# Reshaping a minibinder for ribosomal protein uL18

The target was large ribosomal subunit protein uL18 from Methylococcus capsulatus: MDKKQARLKRAAKTRHVIRAMGANRLTVHRTPRHIYAQVISPDGGTVLAAASTLESAIRETLPVTGNKDAAIAVGRRIAEKALAVGISSVAFDRSGFKYHGRVKALAEAAREAGLQF

The starting design was this 73-residue minibinder: SEERSYGVLRARLEIDEEGYRIVMEGVMTESFRMSREDAIDFVRWLISNVRRFAPRSGPESIRRLEAMLRELQ

This is the structural model for those sequences.
């Protein structure tokens, strides 16, 4: 490989790294009664998947929407939706919440369901 | 607007006799009934997401979300 081709390969690799660093984002939000998750495109212009305890499929199967069990359900659901649209890898964004309780339960359930972050 | 989609921020507020509903239009369209307080929190979260993730593409969406927030408050 000559020097010009090696340089062009490095430039293409650098562009790829930049795009990977701008990965899809799994962002979360919680209130006392509900937890929400979205997978957002790297430029922030598109919601690629969304799940929350407001969904009838989740709300109807749970007696309470503000606990860890509900967060686990949302975590599984967002991972299923993301995988269904071809997204397997995300950057996790806690939206300023600490990584514990419901936020942690959601994230770990999403990982167990196959979402990588 | 000449665009029918605002990406993460195609959201609108519907107020009817049963309360408040936020309609999210994206890859899939979903709507959520919620209390006034939950709607305020949700719209604030959307604004935060736009500011953090779409600083260049989001100004129009921010204006619409801020108007929605004022209507809720």
């Amino acid at each position: 490989m000559d020097k010009k081709q090696a340089r062009l390969k490095r430039a293409a690799k650098t562009r790829h790294v930049i795009r990977a660093m701008g990965a899809n984002r799994l962002t979360v939000h919680r209130t006392p009664r509900h937890i929400y998750a979205q997978v957002i495109s790297p430029d922030g212009g598109t919601v690629l998947a969304a799940a929350s305890t407001l969904e009838s499929a989740i709300r109807e199967t749970l007696p309470v929407t503000g606990n860890k069990d509900a967060a686990i359900a949302v975590g599984r659901r967002i991972a299923e939706k993301a995988l269904a649209v071809g997204i397997s890898s995300v950057a996790f964004d806690r939206s300023g919440f600490k990584y514990h309780g419901r936020v942690k339960a959601l994230a770990e359930a999403a990982r167990e369901a196959g979402l990588q972050f | 607007s000449e665009e029918r989609s605002y990406g993460v921020l195609r959201a609108r507020l519907e107020i009817d006799e049963e309360g408040y509903r936020i309609v999210m239009e994206g890859v899939m369209t979903e709507s959520f009934r919620m209390s006034r307080e939950d709607a305020i929190d949700f719209v604030r979260w959307l604004i935060s997401n736009v500011r953090r993730f779409a600083p260049r593409s989001g100004p129009e969406s921010i204006r619409r979300l801020e108007a929605m927030l004022r209507e809720l408050q």

Let's begin with the site. The target's strands presented H29, Y36, Q38 and the small side chains of A50 to S52, along with charged R25 and D93. Its P42 to V47 loop, loop residues L54 and E55, and helix residues K81 and V85 bordered that surface.

Nothing was measured in a lab: structures were computed, and each effect was judged from the predicted interface.

## 1. F32W

The first candidate enlarged F32, on the third strand of a binder that had no reliable docking position. The substitution was predicted to be strongly advantageous, and this became the working design. W32 lay across target Y36, A50, A51, S52, L54 and E55, its broad ring probably filling the space above the small side chains.

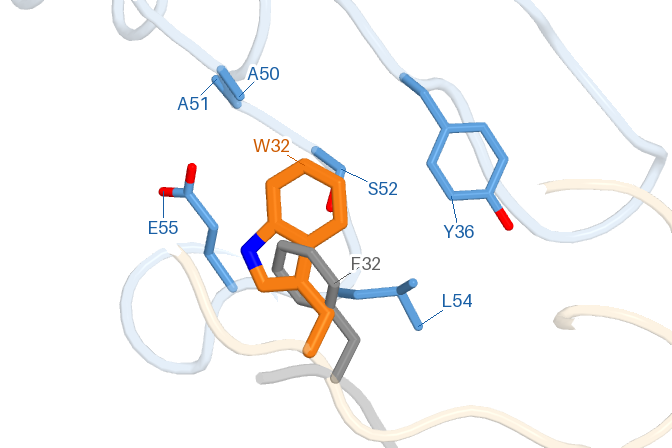
F32W, with the old side chain gray, the new one orange, and target Y36, A50, A51, S52, L54 and E55 blue. These views use one predicted model apiece and draw its polar contacts as dashes; the description keeps to bonds found in a majority of the models.

## 2. V27P, E30T, A54Q

Binder V27 had touched target L48 and V85, and binder A54 target G44. Binder E30 had paired with target K81 but sat near target E55. Predicted affinity was higher, and all three substitutions were kept. P27 retained target L48, T30 stayed against target A50, and Q54 had no lasting partner. Reduced repulsion or a stiffer loop may have helped.

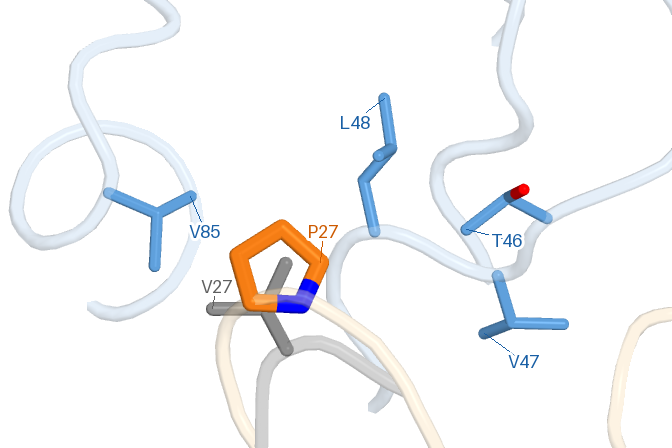
V27P beside target T46, V47, L48 and V85.

## 3. A11V, W45F

Binder A11 had lacked a steady contact, while W45, on the first helix, had covered target T27 to H29 and Y36 to Q38. The pair was predicted to be advantageous and carried forward. V11 grazed target V47, and F45 kept only target V28 and H29. Binder G7 and R10 gained backbone hydrogen bonds with target D43 and G45, so perhaps the binder settled better against that loop.

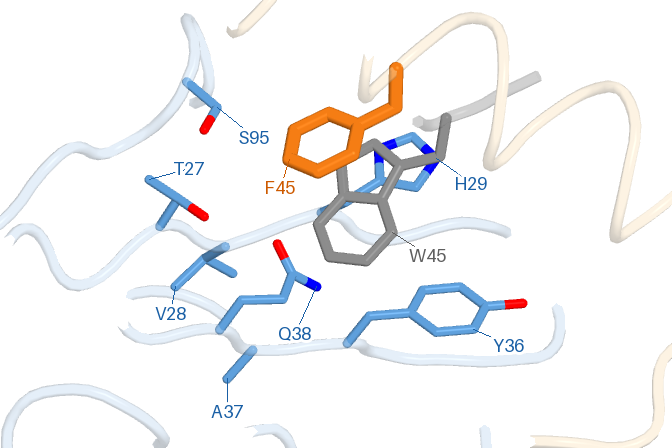
W45F among target V28, H29, Y36 and Q38.

## 4. F42M

On the same helix, F42 had rested on target Y36 and Q38. Methionine was predicted to be tolerated, leaving the working design unchanged. M42 kept target Y36 while binder M24 picked up target Q38, possibly compensating.

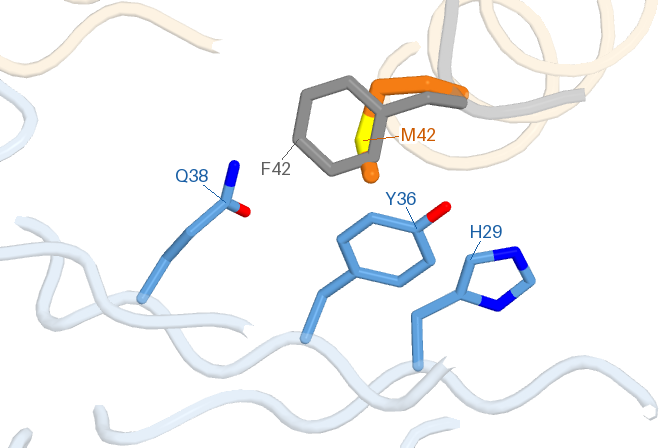
F42M near target H29, Y36 and Q38.

## 5. M24V, E25Q

M24, on the binder's second strand, had contacted target V47 and A50, and binder E25 had brushed target T46 and V47. Predicted affinity was much lower, and the candidate was dropped. Both new residues reached only target V47, and the backbone bonds to target D43 and G45 disappeared, suggesting a disturbed fit along the loop.

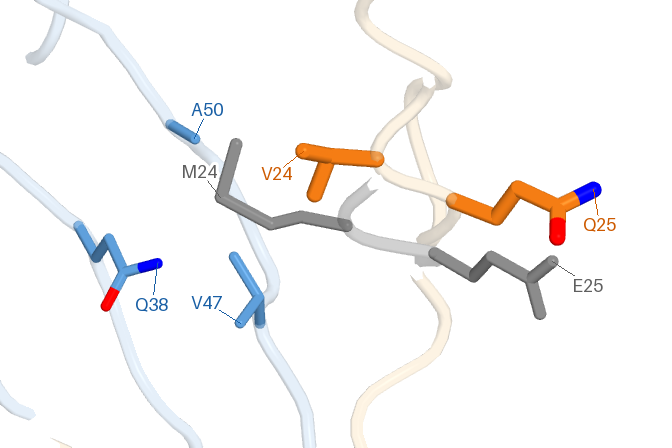
M24V and E25Q with target Q38, V47 and A50.

## 6. E37I, F45L, F53Y

In the binder's helix, E37 had no regular partner, F45 met target V28 and H29, and F53 met target R15, R25 and D93. These substitutions were predicted to be damaging and were discarded. Y53 hydrogen-bonded to target D93, which lost its salt bridge with binder R52, and L45 lost target V28. Poorer helix packing may have contributed.

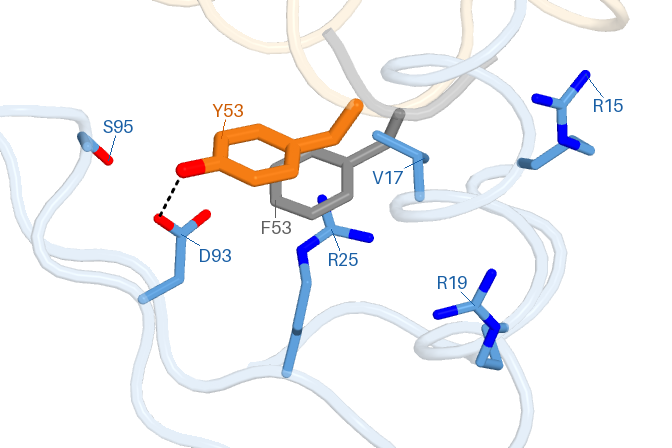
F53Y beside target R15, V17, R25 and D93.

## 7. D41E, F45V, R52E

Binder D41 had hydrogen-bonded to target H29, which binder F45 also touched, and binder R52 had paired with target D93. Predicted affinity fell sharply, so none was kept. E41 and V45 merely rested against target H29, while E52 put a negative charge near target D93. Repulsion and the missing ring were both plausible causes.

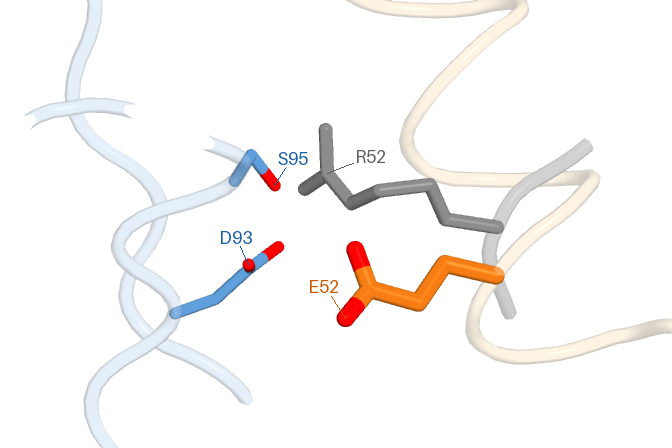
R52E near target D93 and S95.

## 8. V43T

Binder V43 had made no sustained contact with the target. Threonine left predicted affinity about the same and was not adopted here. It found no partner either, which probably explained the indifference.

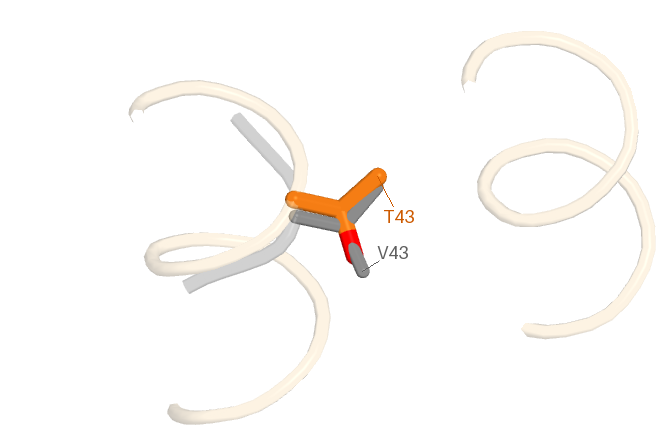
V43T, with no target residue close enough to draw.

## 9. L9Q, D41H, F45Y

Binder L9 had skimmed target G44, G45 and V47, while binder D41 and F45 shared target H29. The combination was predicted to be severely damaging and was set aside. Y45 added hydrogen bonds to target T27 and Q38, but H41 hardly reached target H29. Q9 leaned on target V47, and both backbone bonds to that loop vanished. The new bonds apparently could not offset the disruption.

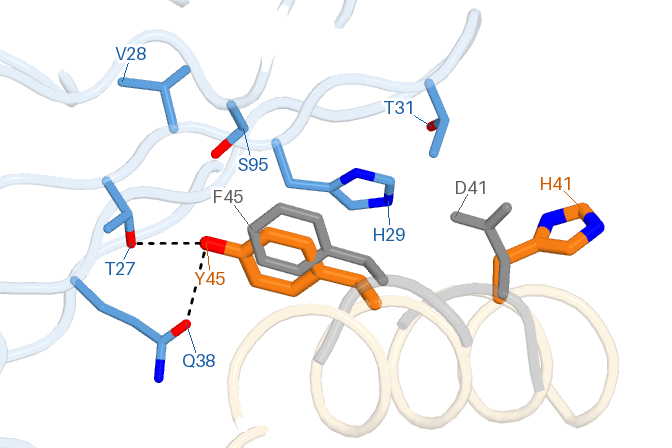
F45Y and D41H with target T27, H29 and Q38.

## 10. R10S, W32F

Here the binder's tryptophan, spanning target Y36 and A50 to S52, reverted to phenylalanine, and serine replaced R10, whose backbone bonded to target G45. Much lower predicted affinity ruled this candidate out. S10 only brushed target G45, and F32 lost target Y36 and the hydrogen bond to target E55. Given the first candidate, the smaller ring was the likelier cause.

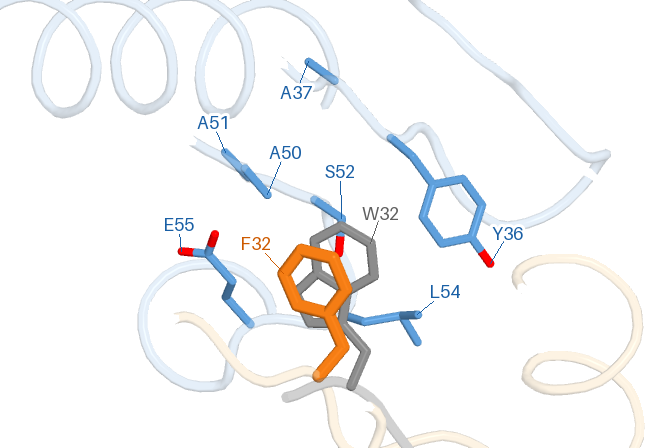
W32F against target Y36, A50, S52, L54 and E55.

## 11. G26S, F45M, R52H

Binder G26 had lightly touched target T46 and V47; binder F45 had met target V28 and H29, and binder R52 target D93 and S95. The trio was predicted to be very damaging and went no further. The binder shifted, with M45 reaching target Y36, H52 target A11, and S26 grazing target L48. Any of the three might have displaced it.

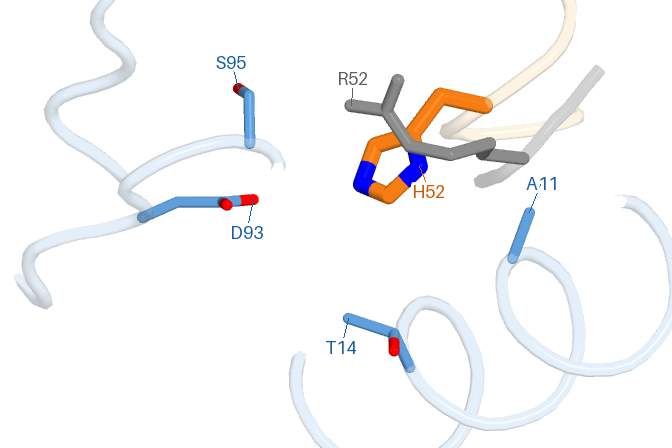
R52H with target A11, T14, D93 and S95.

## 12. D41P, Q54L

In the working design, D41 hydrogen-bonded to target H29, and Q54 to the backbone of target D43. Predicted affinity was far lower, and neither substitution survived. Both bonds went, though the new leucine lay against target G44 and G45. Proline, lacking a backbone amide hydrogen, may also have distorted the helix.

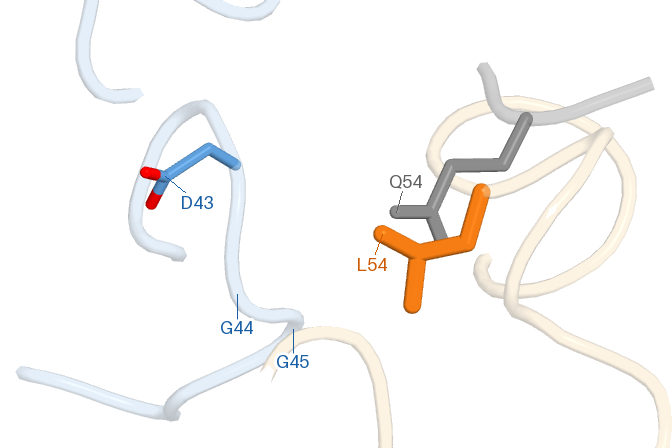
Q54L beside target D43, G44 and G45.

## 13. R10K, D41N, F45Y

Binder R10 had held target G45 through its backbone, and binder D41 and F45 had engaged target H29. This set was predicted to be tolerated but was not adopted. K10 preserved the backbone bond, N41 scarcely touched target H29, and Y45 again bonded to target T27 and Q38. Recall candidate 9: its trouble now seemed more likely to involve L9Q or D41H than tyrosine alone.

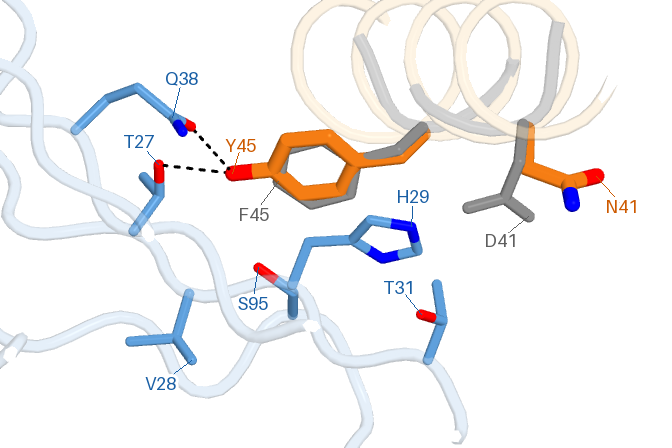
F45Y and D41N with target T27, H29 and Q38.

## 14. R52Q

What about removing only the charge of binder R52, the partner of target D93? Predicted affinity hardly moved, and arginine stayed. Q52 hydrogen-bonded to target S95, so a neutral polar contact could apparently stand in for the salt bridge.

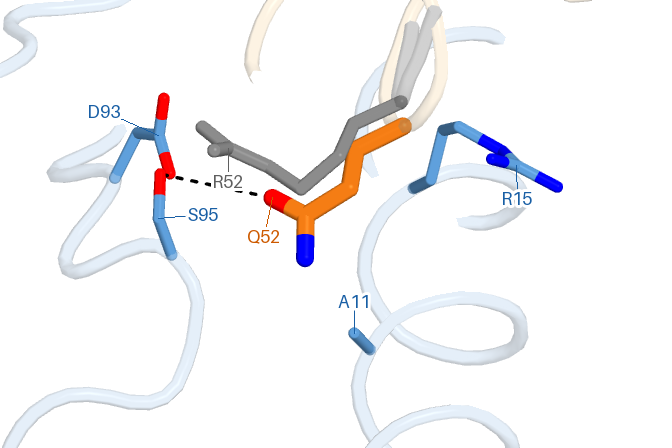
R52Q near target D93 and S95.

## 15. G7R, M28L, E37Q

Binder G7 had bonded to the backbone of target D43, binder M28 had lain on target K81 and V85, and binder E37 had no partner. The candidate was predicted to be damaging and was dropped. R7 traded the backbone bond for a salt bridge with target D43, L28 kept the same neighbours, and Q37 stayed free. Binder D41 lost its bond to target H29, but the contacts offered no clear explanation.

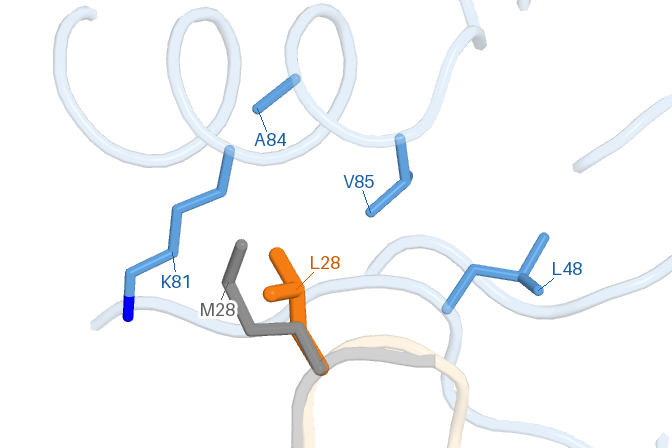
M28L beside target L48, K81, A84 and V85.

## 16. Y6K, F42M, V43T

Binder Y6 had grazed target D43, binder F42 had contacted target Y36 and Q38, and binder V43 had touched nothing steadily. Predicted affinity was higher, making this the working design. K6 and T43 had no stable contacts, M42 kept target Y36, and binder M24 and W32 gained target Q38, although binder G7 lost its backbone bond. Since F42M and V43T had each been neutral, Y6K or the combination was presumably responsible.

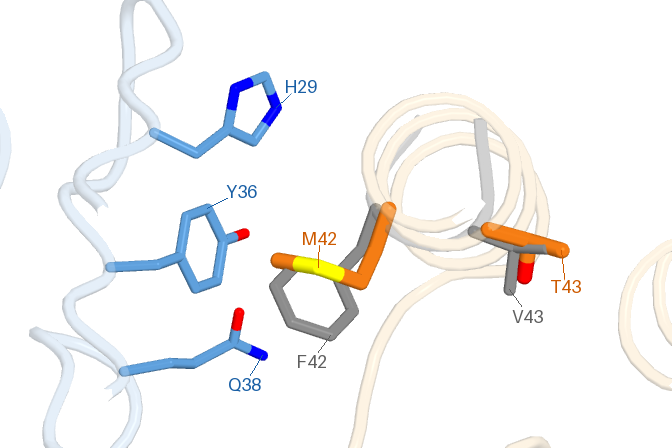
F42M and V43T with target H29, Y36 and Q38.

## 17. G26D, R33Y

Both binder residues had made glancing contacts, G26 with target T46 and V47, and R33 with target L54. The pair was predicted to be heavily damaging and was rejected. No dependable docked arrangement remained, so contacts could not explain it. Perhaps the binder's loop needed glycine's small size or flexibility.

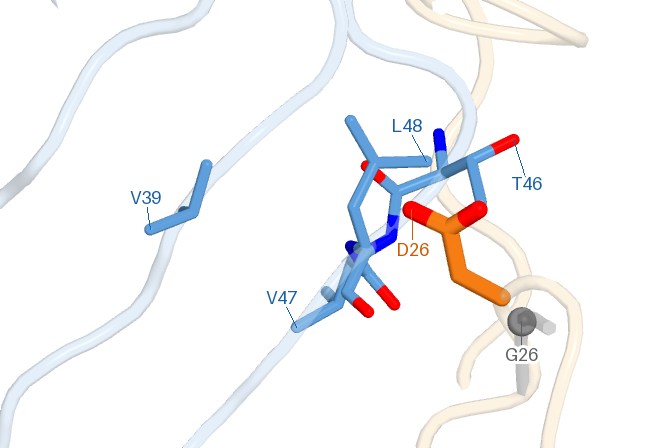
G26D laid onto the earlier design's pose, near target T46, V47 and L48.

## 18. M24A, M42R, Q54Y

Binder M24 had touched target Q38, V47 and A50, binder M42 target Y36, and binder Q54 target P42 and G44. With predicted affinity essentially unchanged, the working design stood. A24 kept only target V47, R42 hydrogen-bonded to target Q38, and Y54 covered target I40, D43 and G44. Gains may have balanced losses.

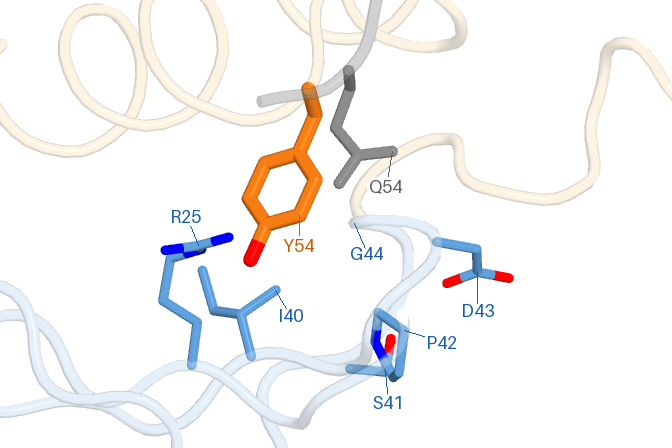
Q54Y beside target I40, P42, D43 and G44.

## 19. Q54H

Binder Q54 had hydrogen-bonded to the backbone of target P42. Histidine was predicted to be tolerated and was not carried forward. It bonded to target R25 and rested on target D43 and G44, plausibly an even exchange.

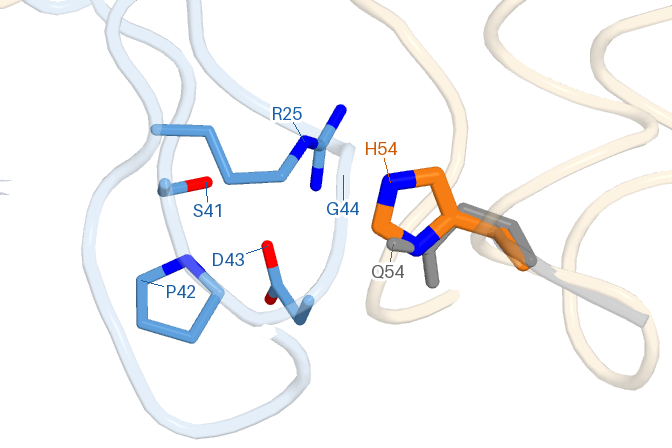
Q54H near target R25, P42, D43 and G44.

## What this target wants

Candidate 16 was the best overall, with far higher predicted affinity than the start: SEERSKGVLRVRLEIDEEGYRIVMEGPMTTSWRMSREDAIDMTRFLISNVRRFQPRSGPESIRRLEAMLRELQ

It carried Y6K, A11V, V27P, E30T, F32W, F42M, V43T, W45F and A54Q, and its interface was modelled with confidence.

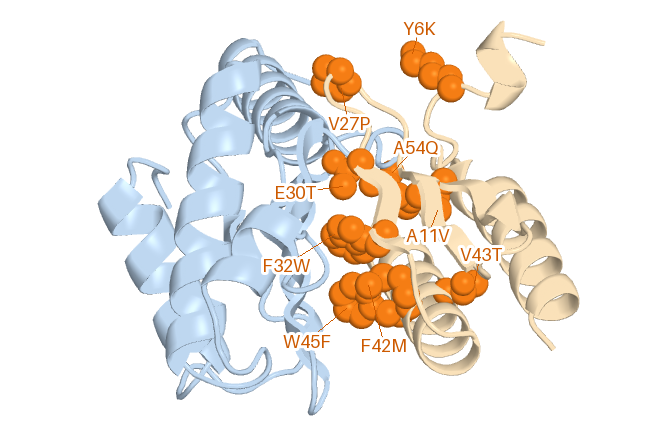
The final complex, with the target pale blue, the binder pale orange, and side chains that differ from the start as orange spheres.

So what should we take away? Above all, the predictions favored tryptophan at binder position 32, spread over target Y36 and A50 to S52. Around it, they favored uncharged packing from binder M24, P27, M28, T30, M34 and M42, with the backbone at position 10 bonded to target G45.

On the binder's helix, they favored a single aromatic ring at 45 against target H29, with aspartate or asparagine at 41. Arginine or glutamine suited 52, near target D93 and S95, while binder F53 covered target R25 and D93. Binder positions 42, 43 and 54 allowed some variety.

The predictions argued against shrinking the binder's W32 and, more tentatively because the substitutions came in groups, against an acid at 52, proline at 41, a non-aromatic residue at 45, or replacing glycine at 26.